# Fitting an antibody Fv to a TonB family protein

A surface that mixes charge, polarity and small hydrophobic patches poses a difficult chemical problem. A binder must cover the nonpolar parts while compensating each polar group it takes away from water. The target here, a TonB family protein from Rhodobacterales, presented such a surface, formed by strands, a helix and the loops beside them.

Target sequence: MARISSVGRPSVNARGTAVVRFTINARGGLSSAGIVRSSGSRQLDNAAVQVIHNAIPFLRPPAGARRTFSINIQGR

Starting Fv: VH: DVQLKQSGPGLVQPSQSLSITCTVSGFSLTDHSVHWVRQSPGKGLEWLGVIWLEGDTRYNAAFISRLTISKDNSKSQVFFKMNSLQANDTGIYYCGREGFFPALSYWGQGTSVTVSS VL: DIQMTQTTSSLSASLGDRVTISCRASQDIDKNVNWYQQKPDGTVKLLIYYANRLYSGVPSRFSGSGSGTDYSLTISNLEQEDIATYFCQQYYSSALTFGGGTKLEIK

All structures and effects described here were computed, with predicted complexes judged at their interface, and none was measured. Numbering is sequential along each chain and follows no antibody scheme. Binder residues carry the prefix VH or VL, and unprefixed residues belong to the target.

In the starting model, CDR-H2 lay against the strand residues R21 and G34 to V36. CDR-H3 reached from S31 and S32 across to the helix, where CDR-L3 met Q43 and N46. Each mutant was built on, and compared with, the best design up to that point, called the working design.

## VH P102->L

VH P102, in CDR-H3, rested against N46 of the helix. With leucine in its place, predicted affinity was far lower, and the starting Fv remained the working design.

The mutant could not be placed reliably on the target, so no contacts account for the loss. Proline restricts the backbone, and in this sequence it may have helped to shape the loop.

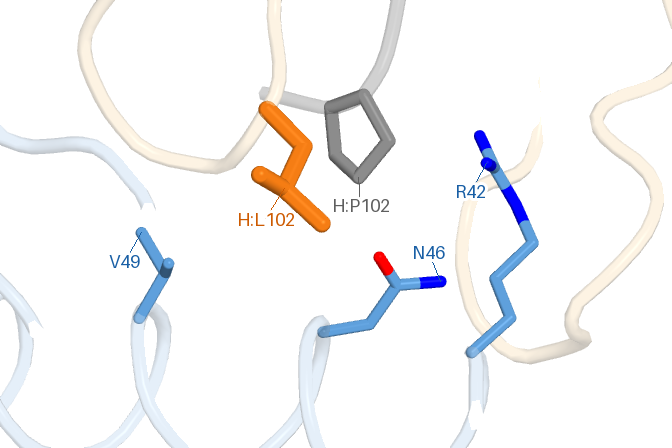
VH P102->L is shown near R42, N46 and V49, with the old side chain gray, the new one orange and target residues blue, as in all close-ups. The close-ups each come from a single predicted structure, whose polar contacts are dashed; the discussion ignores those that don't recur across predictions.

## VH E54->P/D56->G

In CDR-H2, VH E54 formed a salt bridge with R21 and lay against it and V36, while VH D56 only grazed V36 and R37. The pair of substitutions was predicted to be strongly deleterious and was dropped.

No trustworthy complex emerged. Two carboxylates had been removed from an arginine-bearing surface, and both proline and glycine alter backbone preferences, so charge or loop shape could have been responsible.

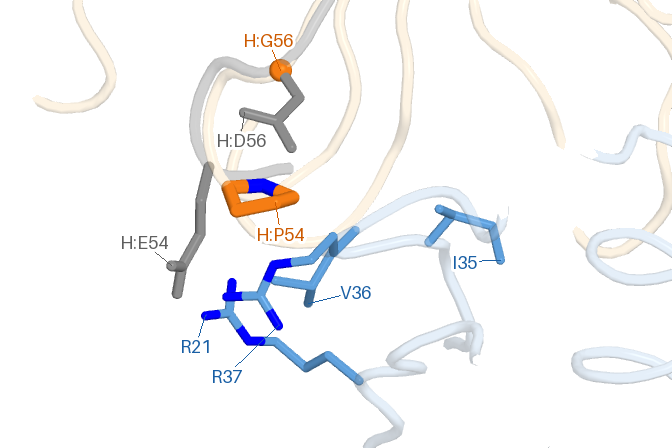
VH E54->P/D56->G is superimposed on the working design's pose near R21, I35, V36 and R37.

## VH W52->N

The indole of VH W52, also in CDR-H2, covered I35 and S38. The asparagine mutant was expected to be a much weaker binder and was not kept.

Its position on the target was uncertain. A small amide probably could not replace the broad surface that tryptophan offered to I35.

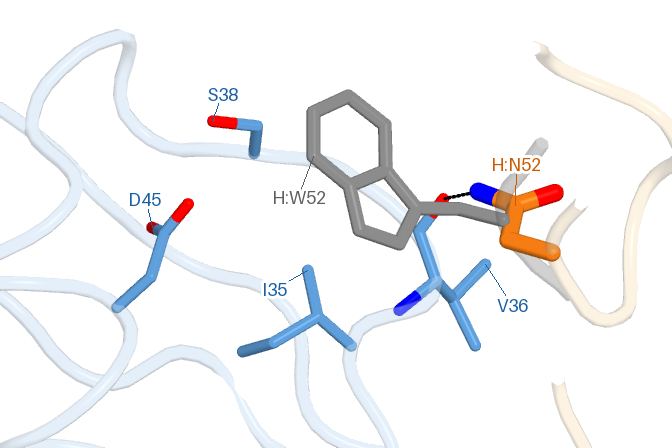
VH W52->N is shown with I35, V36, S38 and D45.

## VH R58->S/P102->D

VH R58 in CDR-H2 made only glancing contact with S38, G40 and S41, and VH P102 sat against N46. Replacing both was computed to be highly unfavorable, leaving the working design unchanged.

Again the binding mode was unresolved. A carboxylate near V49 might be costly to desolvate, but that effect cannot be separated from the loss of the proline or the arginine.

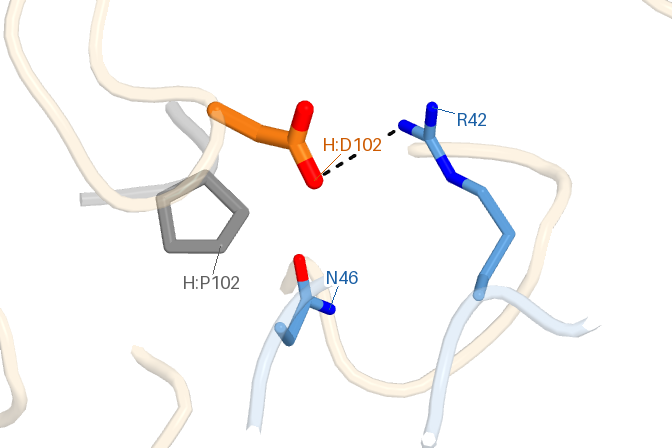
The VH P102->D substitution is shown beside R42 and N46.

## VH E98->R

VH E98, in CDR-H3, formed a salt bridge with R42. Predicted affinity fell sharply when its charge was reversed, and the glutamate was retained.

The prediction did not settle on a dependable pose. The likely cause was electrostatic, since an attractive pair had been exchanged for two arginines.

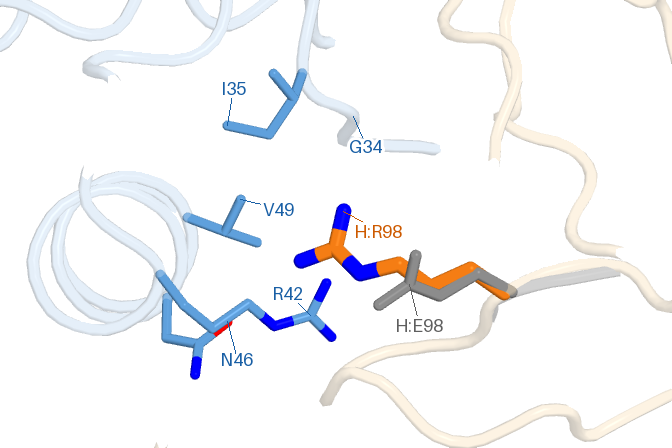
VH E98->R is overlaid on the working design's pose among G34, I35, R42, N46 and V49.

## VL Y91->R

VL Y91 in CDR-L3 hydrogen-bonded to N46 through its backbone. The modelled interface deteriorated severely with arginine here, and the mutant was set aside.

No credible placement was found. A backbone bond can in principle survive a side-chain change, so the ring may have supported the loop, or the new positive charge may have been too close to R42.

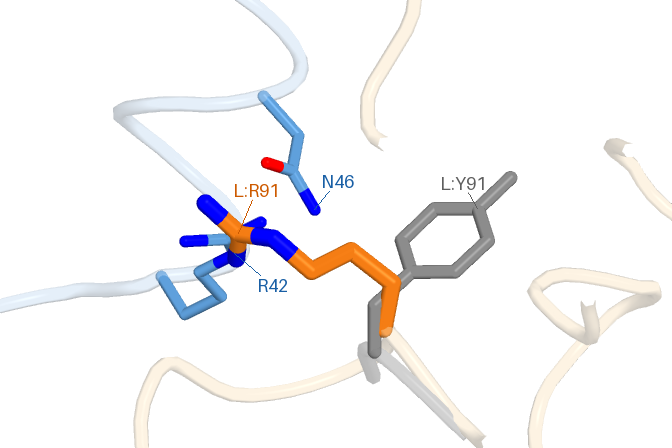
VL Y91->R is laid onto the working design's pose beside R42 and N46.

## VH F101->Y/VL I29->V

VH F101 in CDR-H3 brushed Q50, whereas VL I29 in CDR-L1 had no persistent contact with the target. Together the substitutions were predicted to be beneficial, and this mutant became the working design.

VH Y101 now lay against Q50 and hydrogen-bonded to it, as suits a hydroxyl beside an amide. VL V29 stayed out of contact. The new bond is a plausible explanation, although an indirect effect of the valine cannot be excluded.

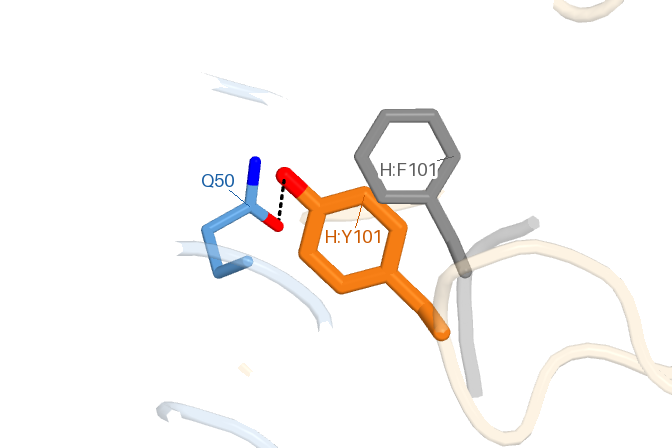
The VH F101->Y substitution is shown next to Q50.

## VH W52->I/VL S93->F

VH W52 covered I35 and S38 in the starting model and was still in place, while VL S93 in CDR-L3 lightly touched R42. Predicted affinity was lower with both replaced, so neither substitution was kept.

VH I52 only skimmed I35 and V36, and VL F93 did likewise at R42 and Q43. The Fv shifted, gaining salt bridges from VH D31 to R21 and VH E54 to R37, plus a backbone bond from VH Y101 to A33. However, VH D31 left S32, and VH L53 lost its G34 contact and its backbone bond to I35. Together with the asparagine result, this suggests that tryptophan's size helped seat CDR-H2, though the phenylalanine may share the blame.

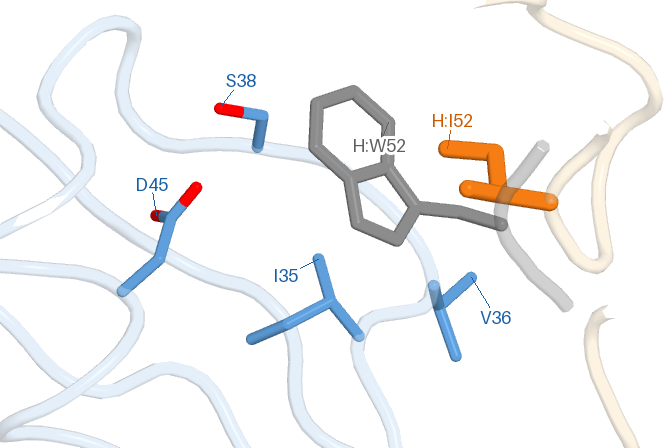
The VH W52->I substitution is shown with I35, V36, S38 and D45.

## VH Y101->R/VL L96->R

VH Y101 was packed and hydrogen-bonded against Q50, and VL L96 in CDR-L3 lay against R42. The double arginine mutant was expected to be a far weaker binder and was discarded.

It had no well-defined pose. Repulsion between VL R96 and R42 is one reasonable inference, but either substitution could have done the damage.

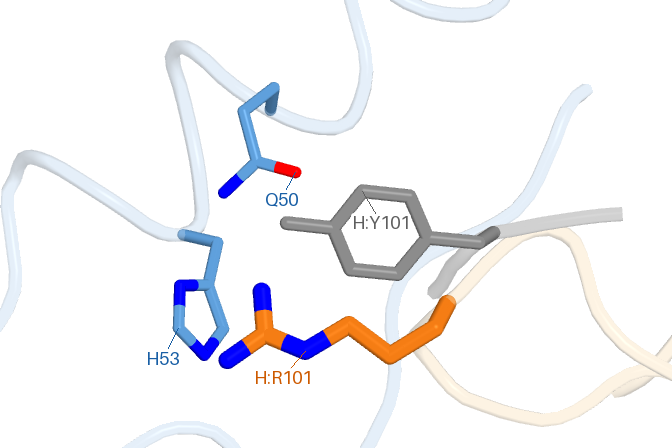
The VH Y101->R substitution is superimposed on the working design's pose near Q50 and H53.

## VH Y101->I/VL S94->E

Here the Q50 partner, VH Y101, was replaced along with VL S94, a CDR-L3 residue whose backbone hydrogen-bonded to R42. The modelled interface improved, and both substitutions entered the working design.

VH I101 made no lasting target contact, so the Q50 bond was evidently dispensable in this combination. VL E94 kept the backbone bond, added a bond to the backbone of R42, and packed against S41 and R42. These contacts may explain the gain, but the isoleucine could also have helped by reshaping CDR-H3.

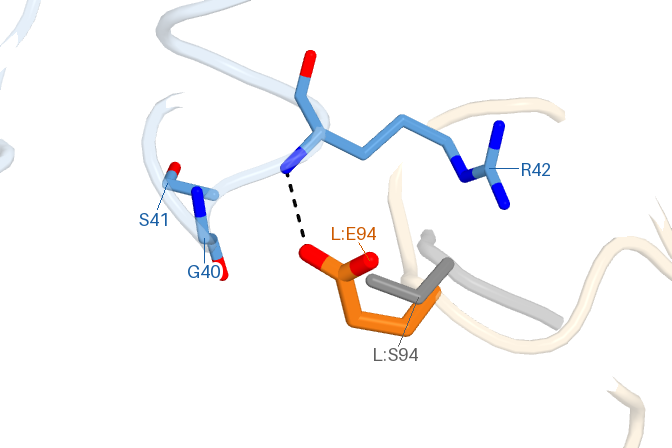
The VL S94->E substitution is shown beside G40, S41 and R42.

## VH P102->L

VH P102 still rested on N46, and leucine was now introduced into a background containing VH I101, VL V29 and VL E94. This time it was computed to be favorable and was carried forward.

VH L102 reached N46, V49 and Q50, and VH F100 gained contact with S31. The longer nonpolar side chain apparently covered more of the helix. Because the same substitution had been strongly deleterious in the starting Fv, its effect depended on context, perhaps on the neighboring residue at VH 101.

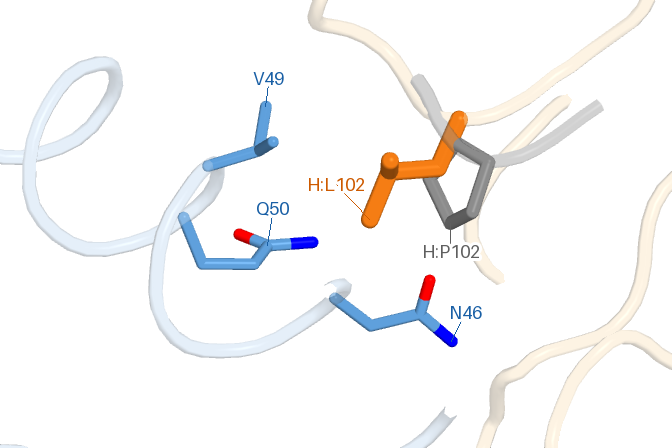
VH P102->L is shown against N46, V49 and Q50.

## VH E54->V

VH E54 paired with R21 and touched V36. Valine was predicted to be strongly deleterious, and the glutamate stayed.

VH V54 preserved the V36 contact but could not form the salt bridge, and VH F100 lost contact with S31. This single substitution points to charge pairing with R21 as the main contribution of the position.

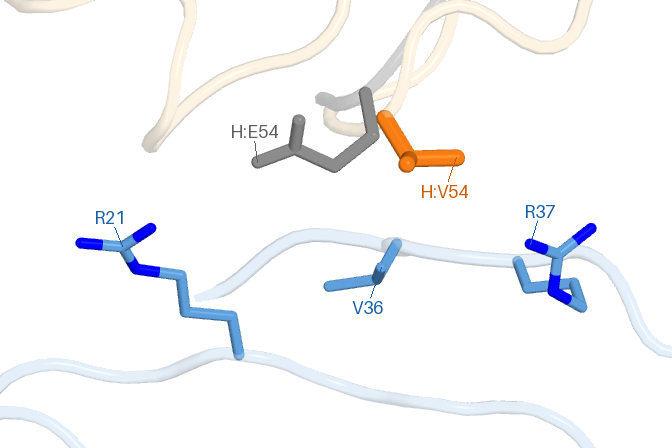
VH E54->V is shown with R21, V36 and R37.

## VH I101->R

VH I101 made only marginal contact with H53 in the current model. With arginine there, predicted affinity was much lower, and the mutant was rejected.

VH R101 found no stable partner. Elsewhere, VH F100 lost S31, VL S93 lost a backbone bond to R42, and VL E94 came away from S41. The effect appears indirect: this position accepted aromatic and aliphatic residues, but a positive charge may have disturbed the surrounding loops.

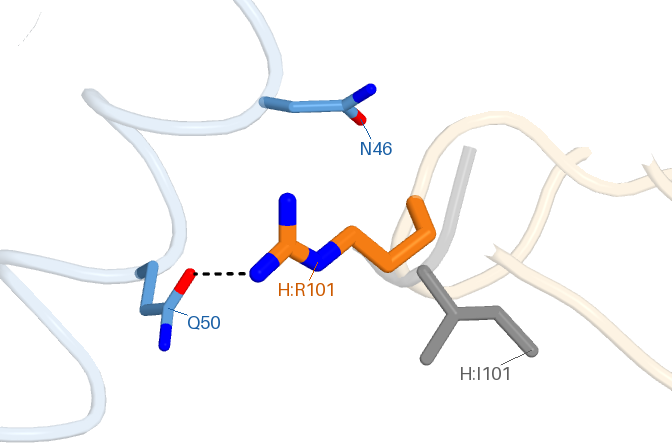
VH I101->R is shown near N46 and Q50, with the earlier binder laid onto the new pose.

## VH L53->V/E54->W

VH L53 in CDR-H2 contacted R21, G34, I35 and V36, and its backbone hydrogen-bonded to that of I35. VH E54 supplied the salt bridge to R21. Changing both made the modelled interface deteriorate drastically, so the working design stood.

The complex could not be modelled with confidence. Losing the glutamate may have been enough, which leaves the effect of shortening the leucine unknown.

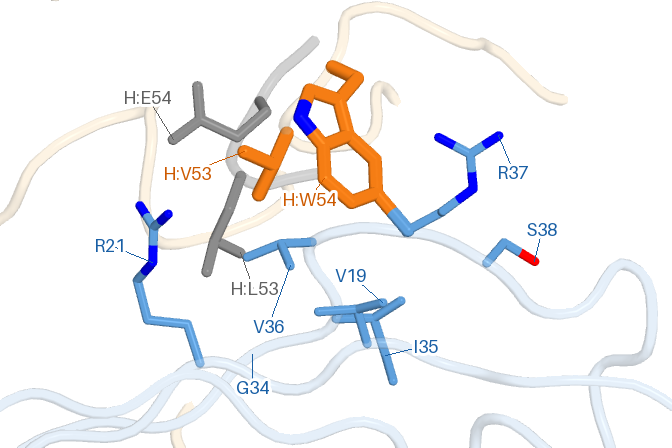
VH L53->V/E54->W is shown among V19, R21 and residues G34 to S38.

## VH L102->G

VH L102 spanned N46, V49 and Q50. Removing its side chain was predicted to be roughly neutral, and the working design kept leucine.

VH G102 merely grazed R42, and the Fv moved. The backbones of VH G99 and VH I101 bonded to that of A33, and VH D31 formed a salt bridge with R21. Meanwhile VH T30 lost its backbone bond to R21, VH W52 left I35, and VH L53 left G34. A more flexible loop seems to have traded one set of contacts for a comparable one.

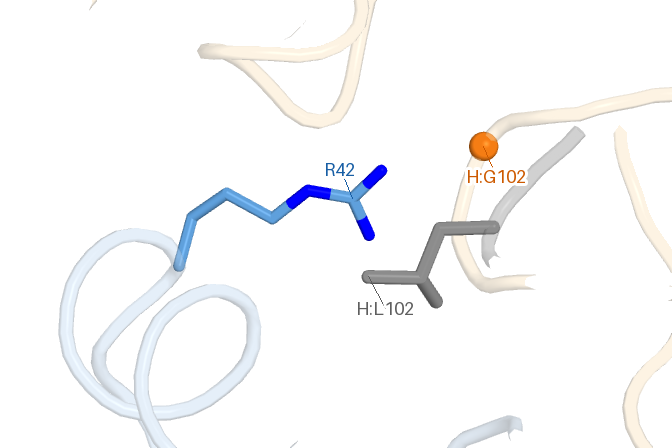
VH L102->G is shown near R42, with the earlier binder superimposed on the new pose.

## VH F100->N/VL L96->P

The ring of VH F100 in CDR-H3 contacted L30, S31, S32, A33 and H53, and VL L96 lay against R42. The double mutant was expected to be a much weaker binder and was not adopted.

VH N100 still touched L30, S32 and A33 and bonded to the L30 backbone, but it no longer reached S31 or H53. VL P96 hardly met R42, and VH L102 lost Q50, although VL Y92 gained a backbone bond to Q43. The new hydrogen bonds apparently did not repay the lost packing, though the cost cannot be divided between the substitutions.

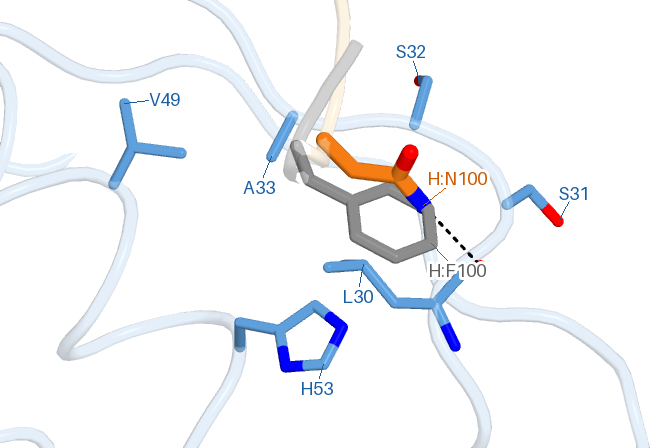
The VH F100->N substitution is shown with L30, S31, S32, A33, V49 and H53.

## VL E94->Y

VL E94 lay against S41 and R42 and was hydrogen-bonded to R42. Predicted affinity was higher with tyrosine, and this mutant became the working design.

VL Y94 kept the packing but exchanged the R42 bonds for one to D45. The VH E98 salt bridge to R42 reappeared, and VL Y91 gained a backbone bond to R42 and packing against N46, while VL S93 lost its bond to R42. Negative charge was therefore not required here. A ring can lie along an arginine, and its hydroxyl can donate to an aspartate that a glutamate would tend to repel.

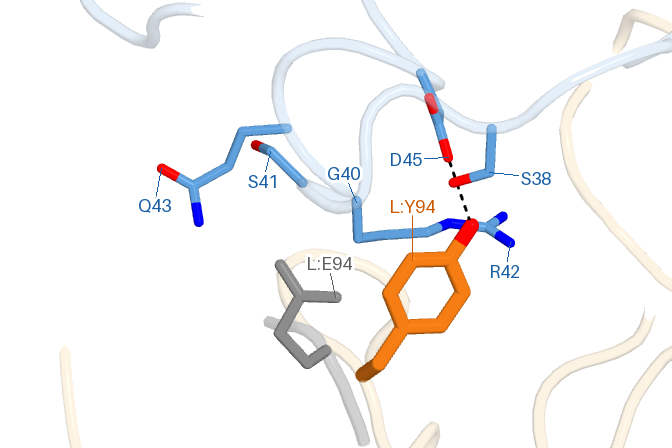
VL E94->Y is shown with S38, G40, S41, R42, Q43 and D45.

## VH R58->D

By this stage VH R58 hydrogen-bonded to the backbone of G40. Aspartate was computed to be unfavorable and was not retained.

VH D58 made only slight contact with S38, and VH F100 lost S31 while gaining a backbone bond to A33. A short carboxylate probably lacked both the reach and the donor groups needed to engage the G40 backbone.

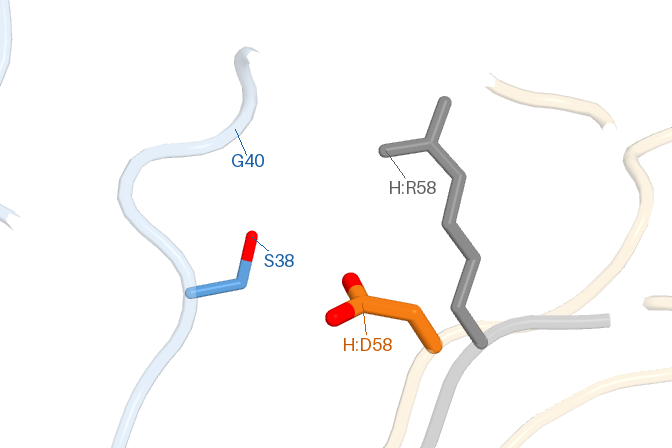
VH R58->D is shown beside S38 and G40.

## The resulting Fv

The best design overall was the VL E94->Y mutant, which differed from the start by VH F101->I/P102->L and VL I29->V/S94->Y. Its interface was modelled with confidence, and its predicted affinity was far higher than that of the starting Fv.

Final sequence: VH: DVQLKQSGPGLVQPSQSLSITCTVSGFSLTDHSVHWVRQSPGKGLEWLGVIWLEGDTRYNAAFISRLTISKDNSKSQVFFKMNSLQANDTGIYYCGREGFILALSYWGQGTSVTVSS VL: DIQMTQTTSSLSASLGDRVTISCRASQDVDKNVNWYQQKPDGTVKLLIYYANRLYSGVPSRFSGSGSGTDYSLTISNLEQEDIATYFCQQYYSYALTFGGGTKLEIK

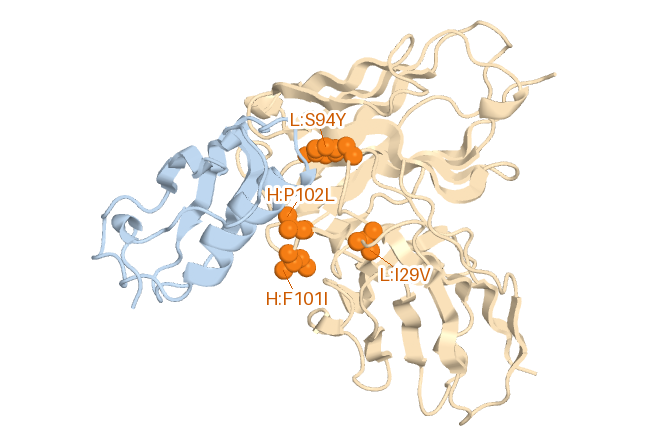
The whole final complex is shown with the target pale blue, the binder pale orange and the side chains that differ from the start as orange spheres.

## What the predictions favored at this site

On the strands, the predictions favored an acid at VH 54 to pair with R21 and a large aromatic at VH 52 over I35 and S38. VH L53 lay along G34 to V36 between them, though it was never changed alone. A long hydrogen-bond donor at VH 58 suited the G40 backbone.

At the helix, R42 was best served by an acid at VH 98 and a tyrosine at VL 94 that also reached D45, with VL Y91 and VL L96 alongside. VH F100 covered L30 to A33 and H53, although the evidence for it and for VL L96 came only from double mutants. VH 101 suited an uncharged, hydrophobic residue. Leucine at VH 102 covered N46 and V49 but helped only in the later background, where glycine did about as well in a shifted pose.

The predictions disfavored new arginines in CDR-H3 and CDR-L3, loss of the acids facing R21 and R42, and smaller replacements for the aromatics at VH 52 and VH 100.